The target is a transcription regulator TrmB N-terminal domain-containing protein.

Target sequence: MSDTPEMSDLLDAEDPRFQQVLSCVFGIKTHESRTYLTLLDHPGSTVAELADVLDRDRSNINRSLTTLIEKGLAERERRLLDSGGYIYQYTGTELPEAKSMLHDALDEWVERVHRSIDDYGEEAAS

Starting nanobody sequence: DVQLVESGGGVVQPGGSLRLSCVASGYTISDASMGWYRQAPGKEREKVAHIFRGGSTIYADSAKGRFTISRDESKNTVYLQMNSLRPEDTAAYYCRALFEDDEDVYWGQGTLVTVSS

Predicted starting complex, target first:
């Protein structure tokens, strides 16, 4: 039902795939994780190229790329065409950095959960 | 006007090779993403190969290891090198251009490849 995998889906999986981990930890949709992985294979891809490869419309790809940039998983550069117009070319954050980001995000989330567990019931003393 | 003209098709025996060319006019090929498609009699047109602006490529499973897409910007041309040809490769082969600013897809006229004994 949800396009975004939940932690329970990950915990139920015996061997979660990297794409599932990306989606769950960054809180992004499955197709956004696919877009990121596609950028790793095809750095410098454009909206039209990604839409064609992933069989999605250009507006959906644009929204996915916006989300990926906000999460630090992609960036774009403006490229001048020989015709005189512009396009944006997108690159995905390289795997070593993305993995570091995943570990940091997971560690931060775990720390917050631990504090919530520890803090429950302390308000009665105030 | 965008025009794509394919050439290099012909009749070849199984195991043979052909090199298809697609000469583009009306634009510089670096301004578009280029690909090769094919359509066998009675079948839907299918992707064979695509080359991204960044130079990376993607191939249909049926083409991997046998076909190579490349481009030569000085000649405004995209190539499909087809090796180890099989009877199943018999089809009309079409060049395709994809632009950021135009949702329309541009096709060439096609060039016929026949692989038979």
């Amino acid at each position: 039902m949800s396009d975004t995998p939940e932690m329970s889906d990950l915990l139920d999986a015996e061997d979660p795939r990297f794409q599932q981990v990306l989606s769950c930890v960054f809180g992004i949709k499955t197709h956004e994780s696919r877009t990121y992985l596609t950028l790793l294979d095809h750095p410098g891809s454009t909206v039209a190229e990604l839409a064609d490869v992933l069989d999605r419309d250009r507006s959906n790809i644009n929204r996915s790329l916006t989300t990926l940039i906000e999460k630090g998983l992609a960036e774009r550069e403006r490229r001048l065409l020989d015709s005189g117009g512009y396009i944006y070319q997108y690159t995905g954050t390289e795997l070593p950095e993305a993995k570091s980001m995943l570990h940091d995000a997971l560690d931060e989330w775990v720390e917050r959960v631990h504090r919530s567990i520890d803090d429950y019931g302390e308000e009665a003393a105030s | 006007d965008v025009q794509l003209v394919e050439s290099g098709g012909g009749v070849v025996q199984p195991g043979g090779s052909l090199r298809l060319s697609c000469v583009a006019s009306g634009y510089t090929i670096s301004d578009a993403s280029m690909g090769w498609y094919r359509q066998a009699p009675g079948k839907e047109r299918e992707k064979v190969a695509h080359i991204f602006r960044g130079g990376s490529t993607i191939y249909a499973d049926s083409a991997k290891g046998r076909f190579t897409i490349s481009r030569d910007e000085s000649k405004n041309t995209v190539y499909l090198q087809m090796n180890s040809l099989r009877p199943e490769d018999t089809a009309a082969y079409y060049c395709r251009a994809l632009f950021e600013d135009d949702e329309d897809v541009y096709w060439g006229q096609g060039t016929l490849v026949t692989v038979s004994s």

Every structure here, and every gain, loss or lack of change, is a computational estimate rather than a measurement.

Round 1 makes R53F in the nanobody's CDR2, and the modelled interaction gets stronger. The arginine's hydrogen bond to target T46 goes, but phenylalanine still lies against target T46, E49 and I87 and keeps the backbone hydrogen bond to E49. It also gains contact and a backbone hydrogen bond with target R79, which may accept a neutral ring more readily than another positive charge. R53F enters the working design.

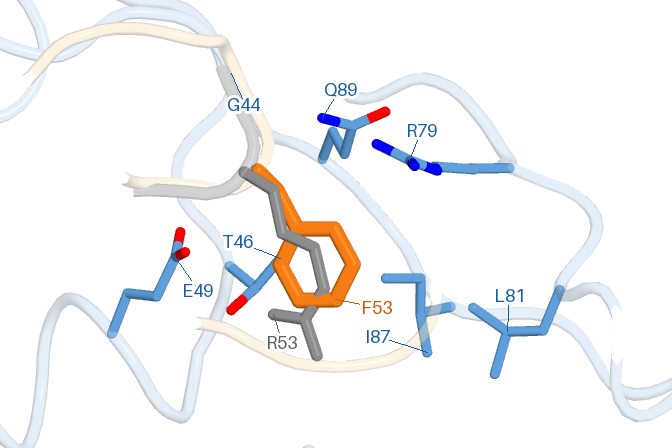
R53F near target T46, E49, R79 and I87, with the old side chain gray, the new one orange and target residues blue. Each close-up shows one of several predicted models, with close polar atoms joined by dashes; the discussion ignores those that don't recur across predictions.

Round 2, S33F+G54A, is predicted to bind more tightly. In CDR1, position 33 trades a hydrogen bond to target E49 for a ring spanning target E49, D52 and V53. In CDR2, A54 settles against target G44, which glycine only grazed. More buried surface probably helps, though the two contributions cannot be separated. Both mutations are kept.

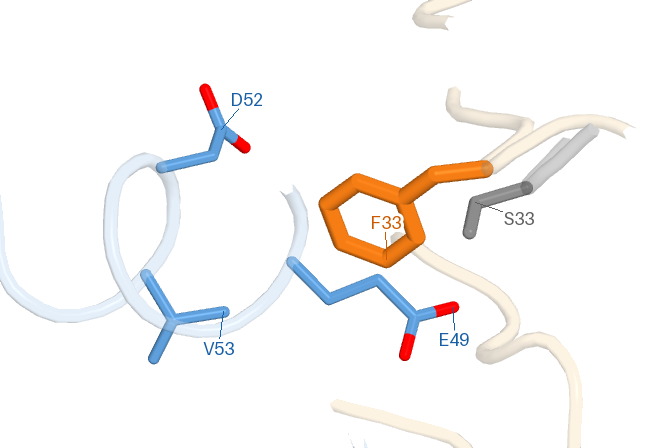
S33F beside target E49, D52 and V53.

Round 3 tries F52E in CDR2, which is expected to give a much weaker binder. The phenylalanine covers target H42, S45, E49 and V53, whereas glutamate holds only H42, with a hydrogen bond. Binder S56 loses its own bond to that histidine. Removing the ring and placing an acid near target E49 are both plausible costs, and F52 stays.

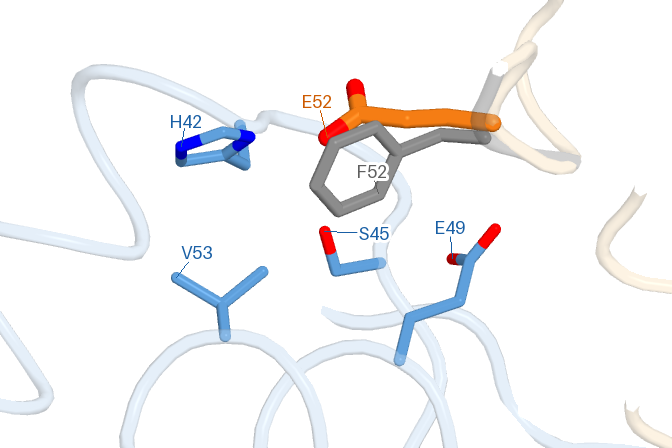
F52E with target H42, S45, E49 and V53.

With F33D in round 4, the modelled interaction gets much weaker. Aspartate gives up the ring's contacts with target D52 and V53 and sits close to target E49, where the like charges presumably repel. Binder K47 also loses its hydrogen bond to the backbone of target D52. The mutation is dropped.

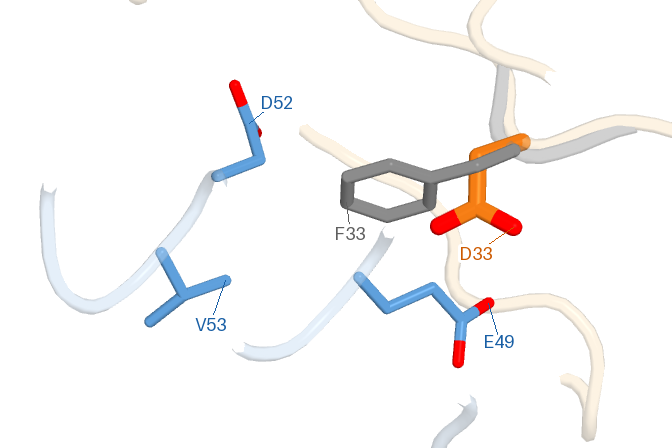
F33D next to target E49, D52 and V53.

Round 5 combines F33L+I58F+D101T and is predicted to bind far more weakly. L33 still meets target E49 and D52 but no longer reaches V53. Binder positions 58 in CDR2 and 101 in CDR3 only skim the target, before and after. The lost valine contact may matter, but these modest shifts do not clearly explain so large a drop. None of the three is kept.

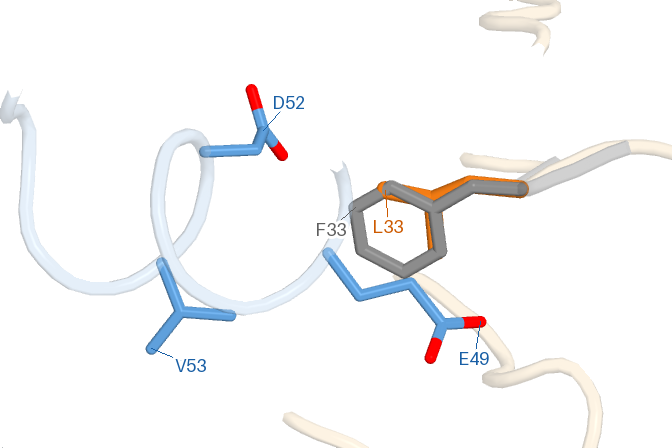
F33L alongside target E49, D52 and V53.

Round 6 introduces S56R in CDR2, and a much weaker binder is expected. Serine hydrogen-bonds to target H42; arginine loses that bond and rests against target P43, while binder F33 slips off target V53. A short polar side chain seems better matched to the histidine, and the working design retains S56.

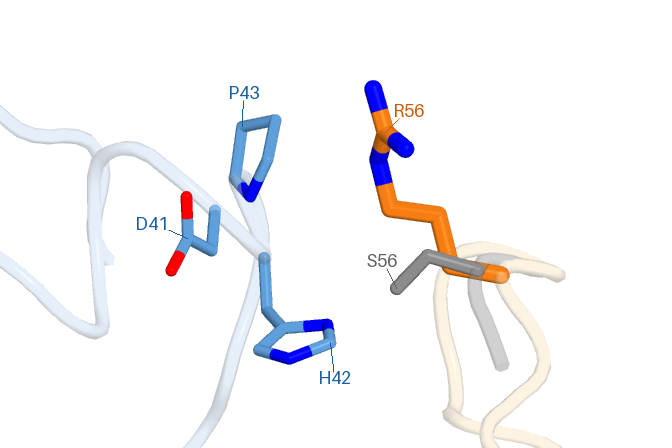
S56R near target D41, H42 and P43.

In round 7, T28R in CDR1 leaves predicted binding about the same. Both side chains touch target D82, and arginine forms no salt bridge despite the opposite charge, which may be why it adds nothing. T28 remains.

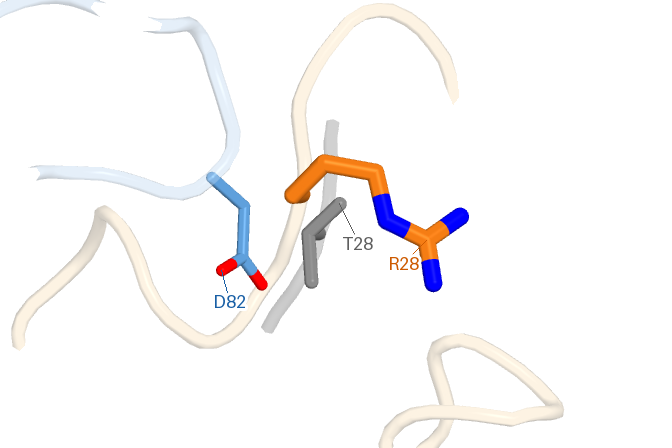
T28R beside target D82.

Round 8 pairs D31N+F52Y, and the modelled interaction becomes far weaker. In CDR1, N31 loses the aspartate's hydrogen bonds to the backbone of target D82 and S83. Y52 keeps target H42, E49 and V53 but loses S45, and binder K47 gives up its salt bridge with target D52. The missing bonds or the burden of accommodating a hydroxyl could be responsible. Both mutations are discarded.

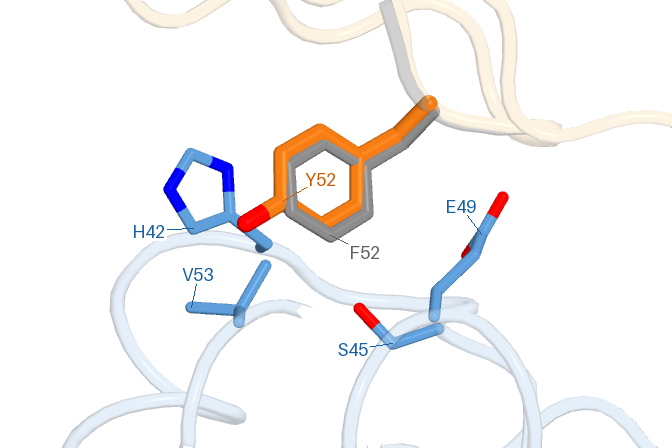
F52Y among target H42, S45, E49 and V53.

Round 9, S30T+D31Y+F53S, is expected to be a stronger binder. T30 lets go of target D82. Y31 gives up the bonds to the target backbone, removes a negative charge near D82, and lies across target R79, L81, I87 and Q89. That is largely the strand surface vacated by binder F53, whose replacement serine adds a side-chain hydrogen bond to target E49. One loop appears to take over from another, though no single mutation can be credited. All three join the working design.

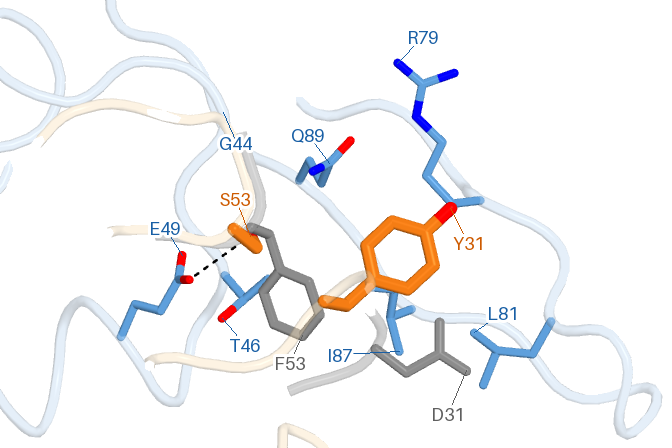
D31Y and F53S with target E49, R79, L81, I87 and Q89.

Round 10 makes the reversion Y31D, and the modelled interaction is essentially unchanged. Aspartate loses target I87 and Q89 but keeps L81, forms a salt bridge with R79 and bonds to the backbone of D82, despite that residue's like charge. Polar contacts seem to offset the lost ring, so tyrosine alone is unlikely to explain the previous gain. The working design keeps Y31.

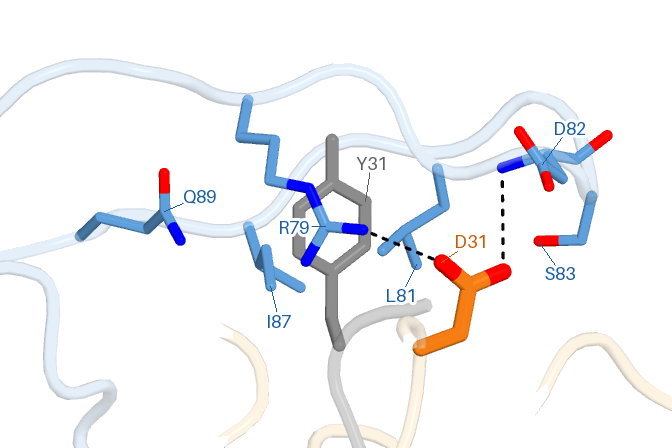
Y31D near target R79, L81, D82, I87 and Q89.

For round 11, F33R+S56Y+D101Q, much weaker binding is predicted. R33 forms a salt bridge with target D52 but loses V53. Y56 leans on target H42 and P43 without the serine's hydrogen bond, and Q101 reaches target L81. The losses echo earlier changes at binder positions 33 and 56, and the new charge pair apparently cannot make up for them. The set is rejected.

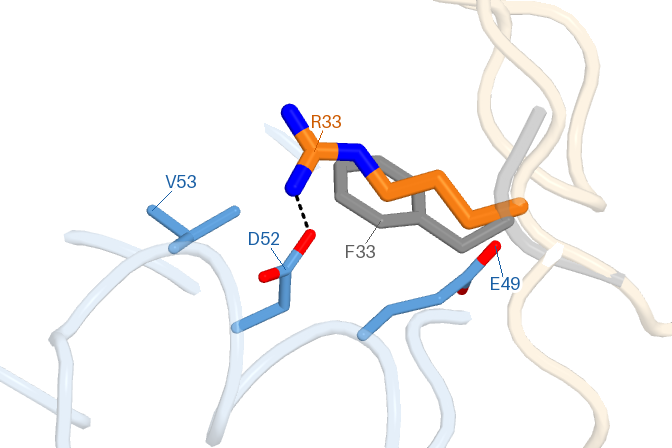
F33R with target E49, D52 and V53.

Round 12 brings A32I+F52Y+D101E and is expected to be a far weaker binder. Binder position 32 stays marginal, Y52 adds target S45 to the ring's contacts, and E101 meets target L81. Binder Y31 loses target Q89 while gaining a hydrogen bond to R79, and binder S56 and I58 sit less snugly against target H42. These mixed changes offer no clear cause. F52Y is a suspect, being shared with round 8, but is not tested alone. Nothing is carried forward.

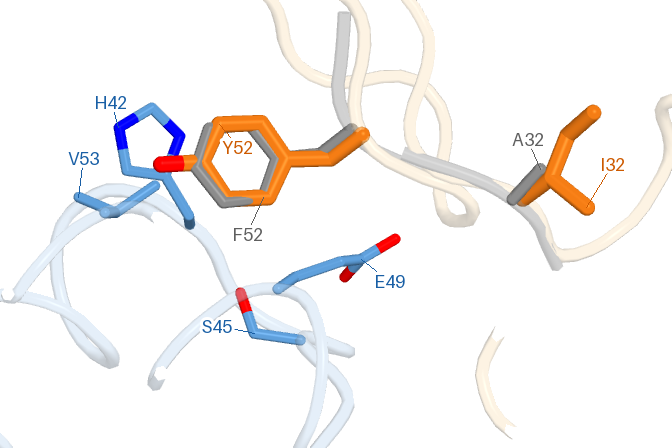
F52Y and A32I near target H42, S45, E49 and V53.

Round 13 shortens a CDR3 acid with E100D, and predicted binding holds about level. Aspartate loses the hydrogen bond to target T46 but bonds to the backbone of both V47 and A48, where glutamate bonds only to A48. Its own backbone still holds target R58. Either acid seems able to engage the start of this helix, and E100 stays.

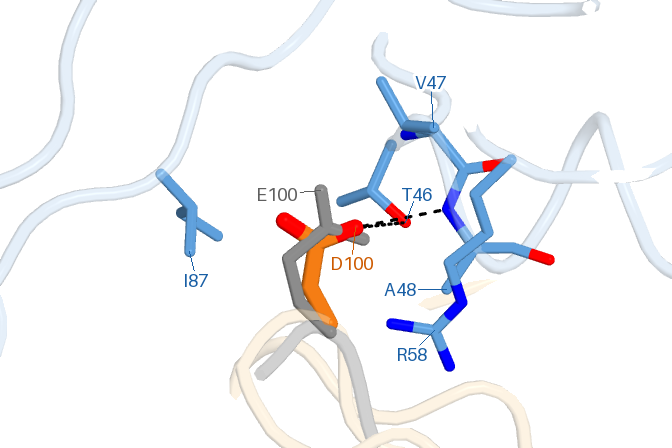
E100D beside target T46, V47, A48, R58 and I87.

Round 14, S53I+E100D, is predicted to bind about as tightly as the working design. I53 replaces the side-chain hydrogen bond to target E49 with close contact and preserves the backbone bond. D100 retains the bonds to target A48 and R58, while binder Y31 loses target I87 and Q89. The preserved backbone bonds may explain the tolerance. Neither mutation is adopted.

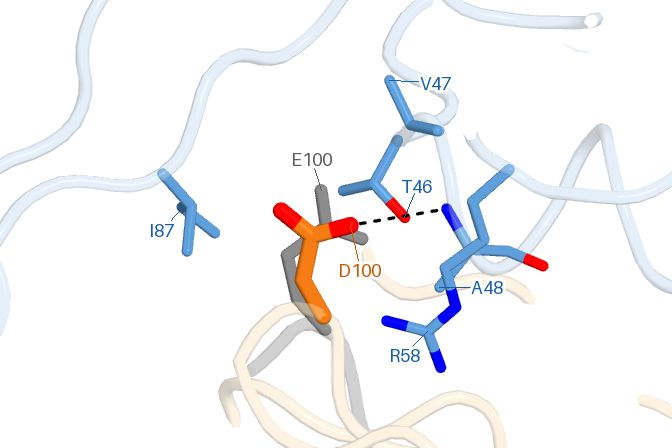
E100D with target T46, V47, A48, R58 and I87.

Round 15 tests F52A+R96H, and the modelled interaction gets much weaker. Alanine loses target H42 and V53 and scarcely reaches E49. In CDR3, H96 loses the arginine's salt bridge with target D52, although binder K47 picks one up. Either the missing ring or the missing arginine could account for the drop, and both original residues stay.

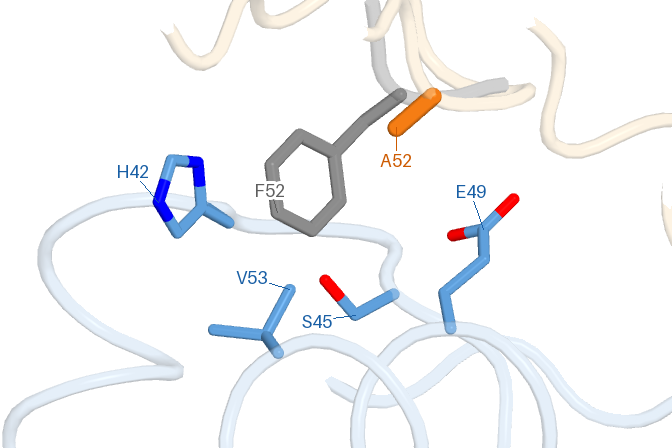
F52A near target H42, S45, E49 and V53.

Round 16 takes S53I alone, with no appreciable change in expected binding. Isoleucine keeps the backbone hydrogen bond to target E49 and touches E49 and I87, while binder Y31 again withdraws from target I87 and Q89. The two side chains may compete for the same surface. S53 is retained.

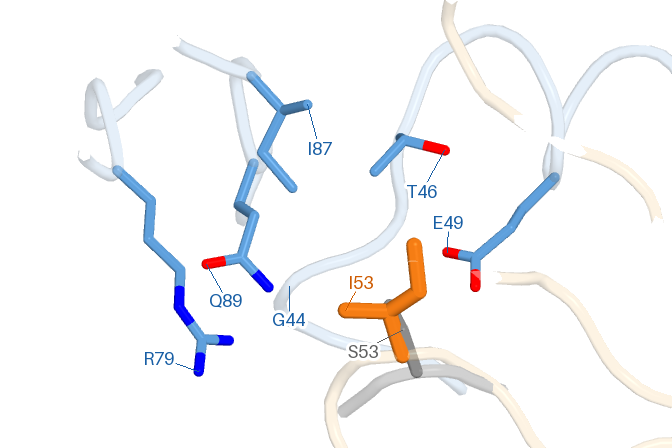
S53I among target T46, E49, R79, I87 and Q89.

The best design is the one from round 9. It carries S30T+D31Y+S33F+R53S+G54A relative to the starting nanobody and is predicted to bind far more tightly, with a confidently modelled interface.

Final sequence: DVQLVESGGGVVQPGGSLRLSCVASGYTITYAFMGWYRQAPGKEREKVAHIFSAGSTIYADSAKGRFTISRDESKNTVYLQMNSLRPEDTAAYYCRALFEDDEDVYWGQGTLVTVSS

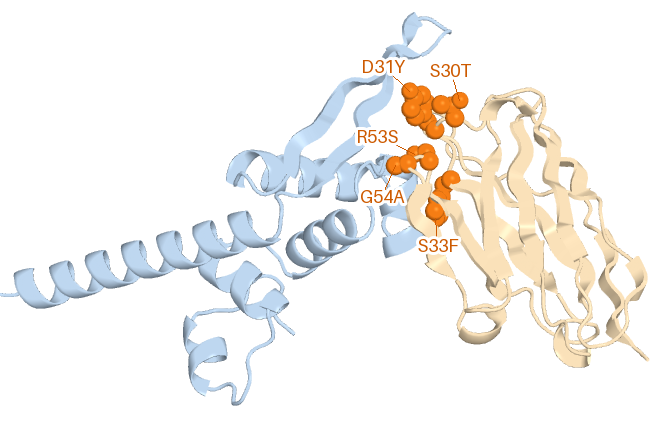
The final complex, with the target pale blue, the binder pale orange and side chains that differ from the start as orange spheres.

Against this target, the predictions favor phenylalanines at binder positions 33 and 52, together covering target H42, E49, D52 and V53, and a small hydrogen-bonding serine at 56 facing target H42. Binder position 31 can meet the surface around target R79 and L81 with tyrosine or aspartate. Position 53 accepts serine or isoleucine, with its backbone bonded to target E49 throughout, and A54 rests against target G44. In CDR3, the favored design pairs R96 with target D52, places an acid of either length at 100 by the backbone of target A48, and holds target R58 through backbone hydrogen bonds.

The predictions argue against replacing either phenylalanine, most directly with an acid; the evidence against leucine or arginine at 33 and tyrosine or alanine at 52 comes only from combined mutations. They also disfavor bulky residues at 56. Although the site is rich in acids, no design with a newly introduced arginine is predicted to bind more tightly.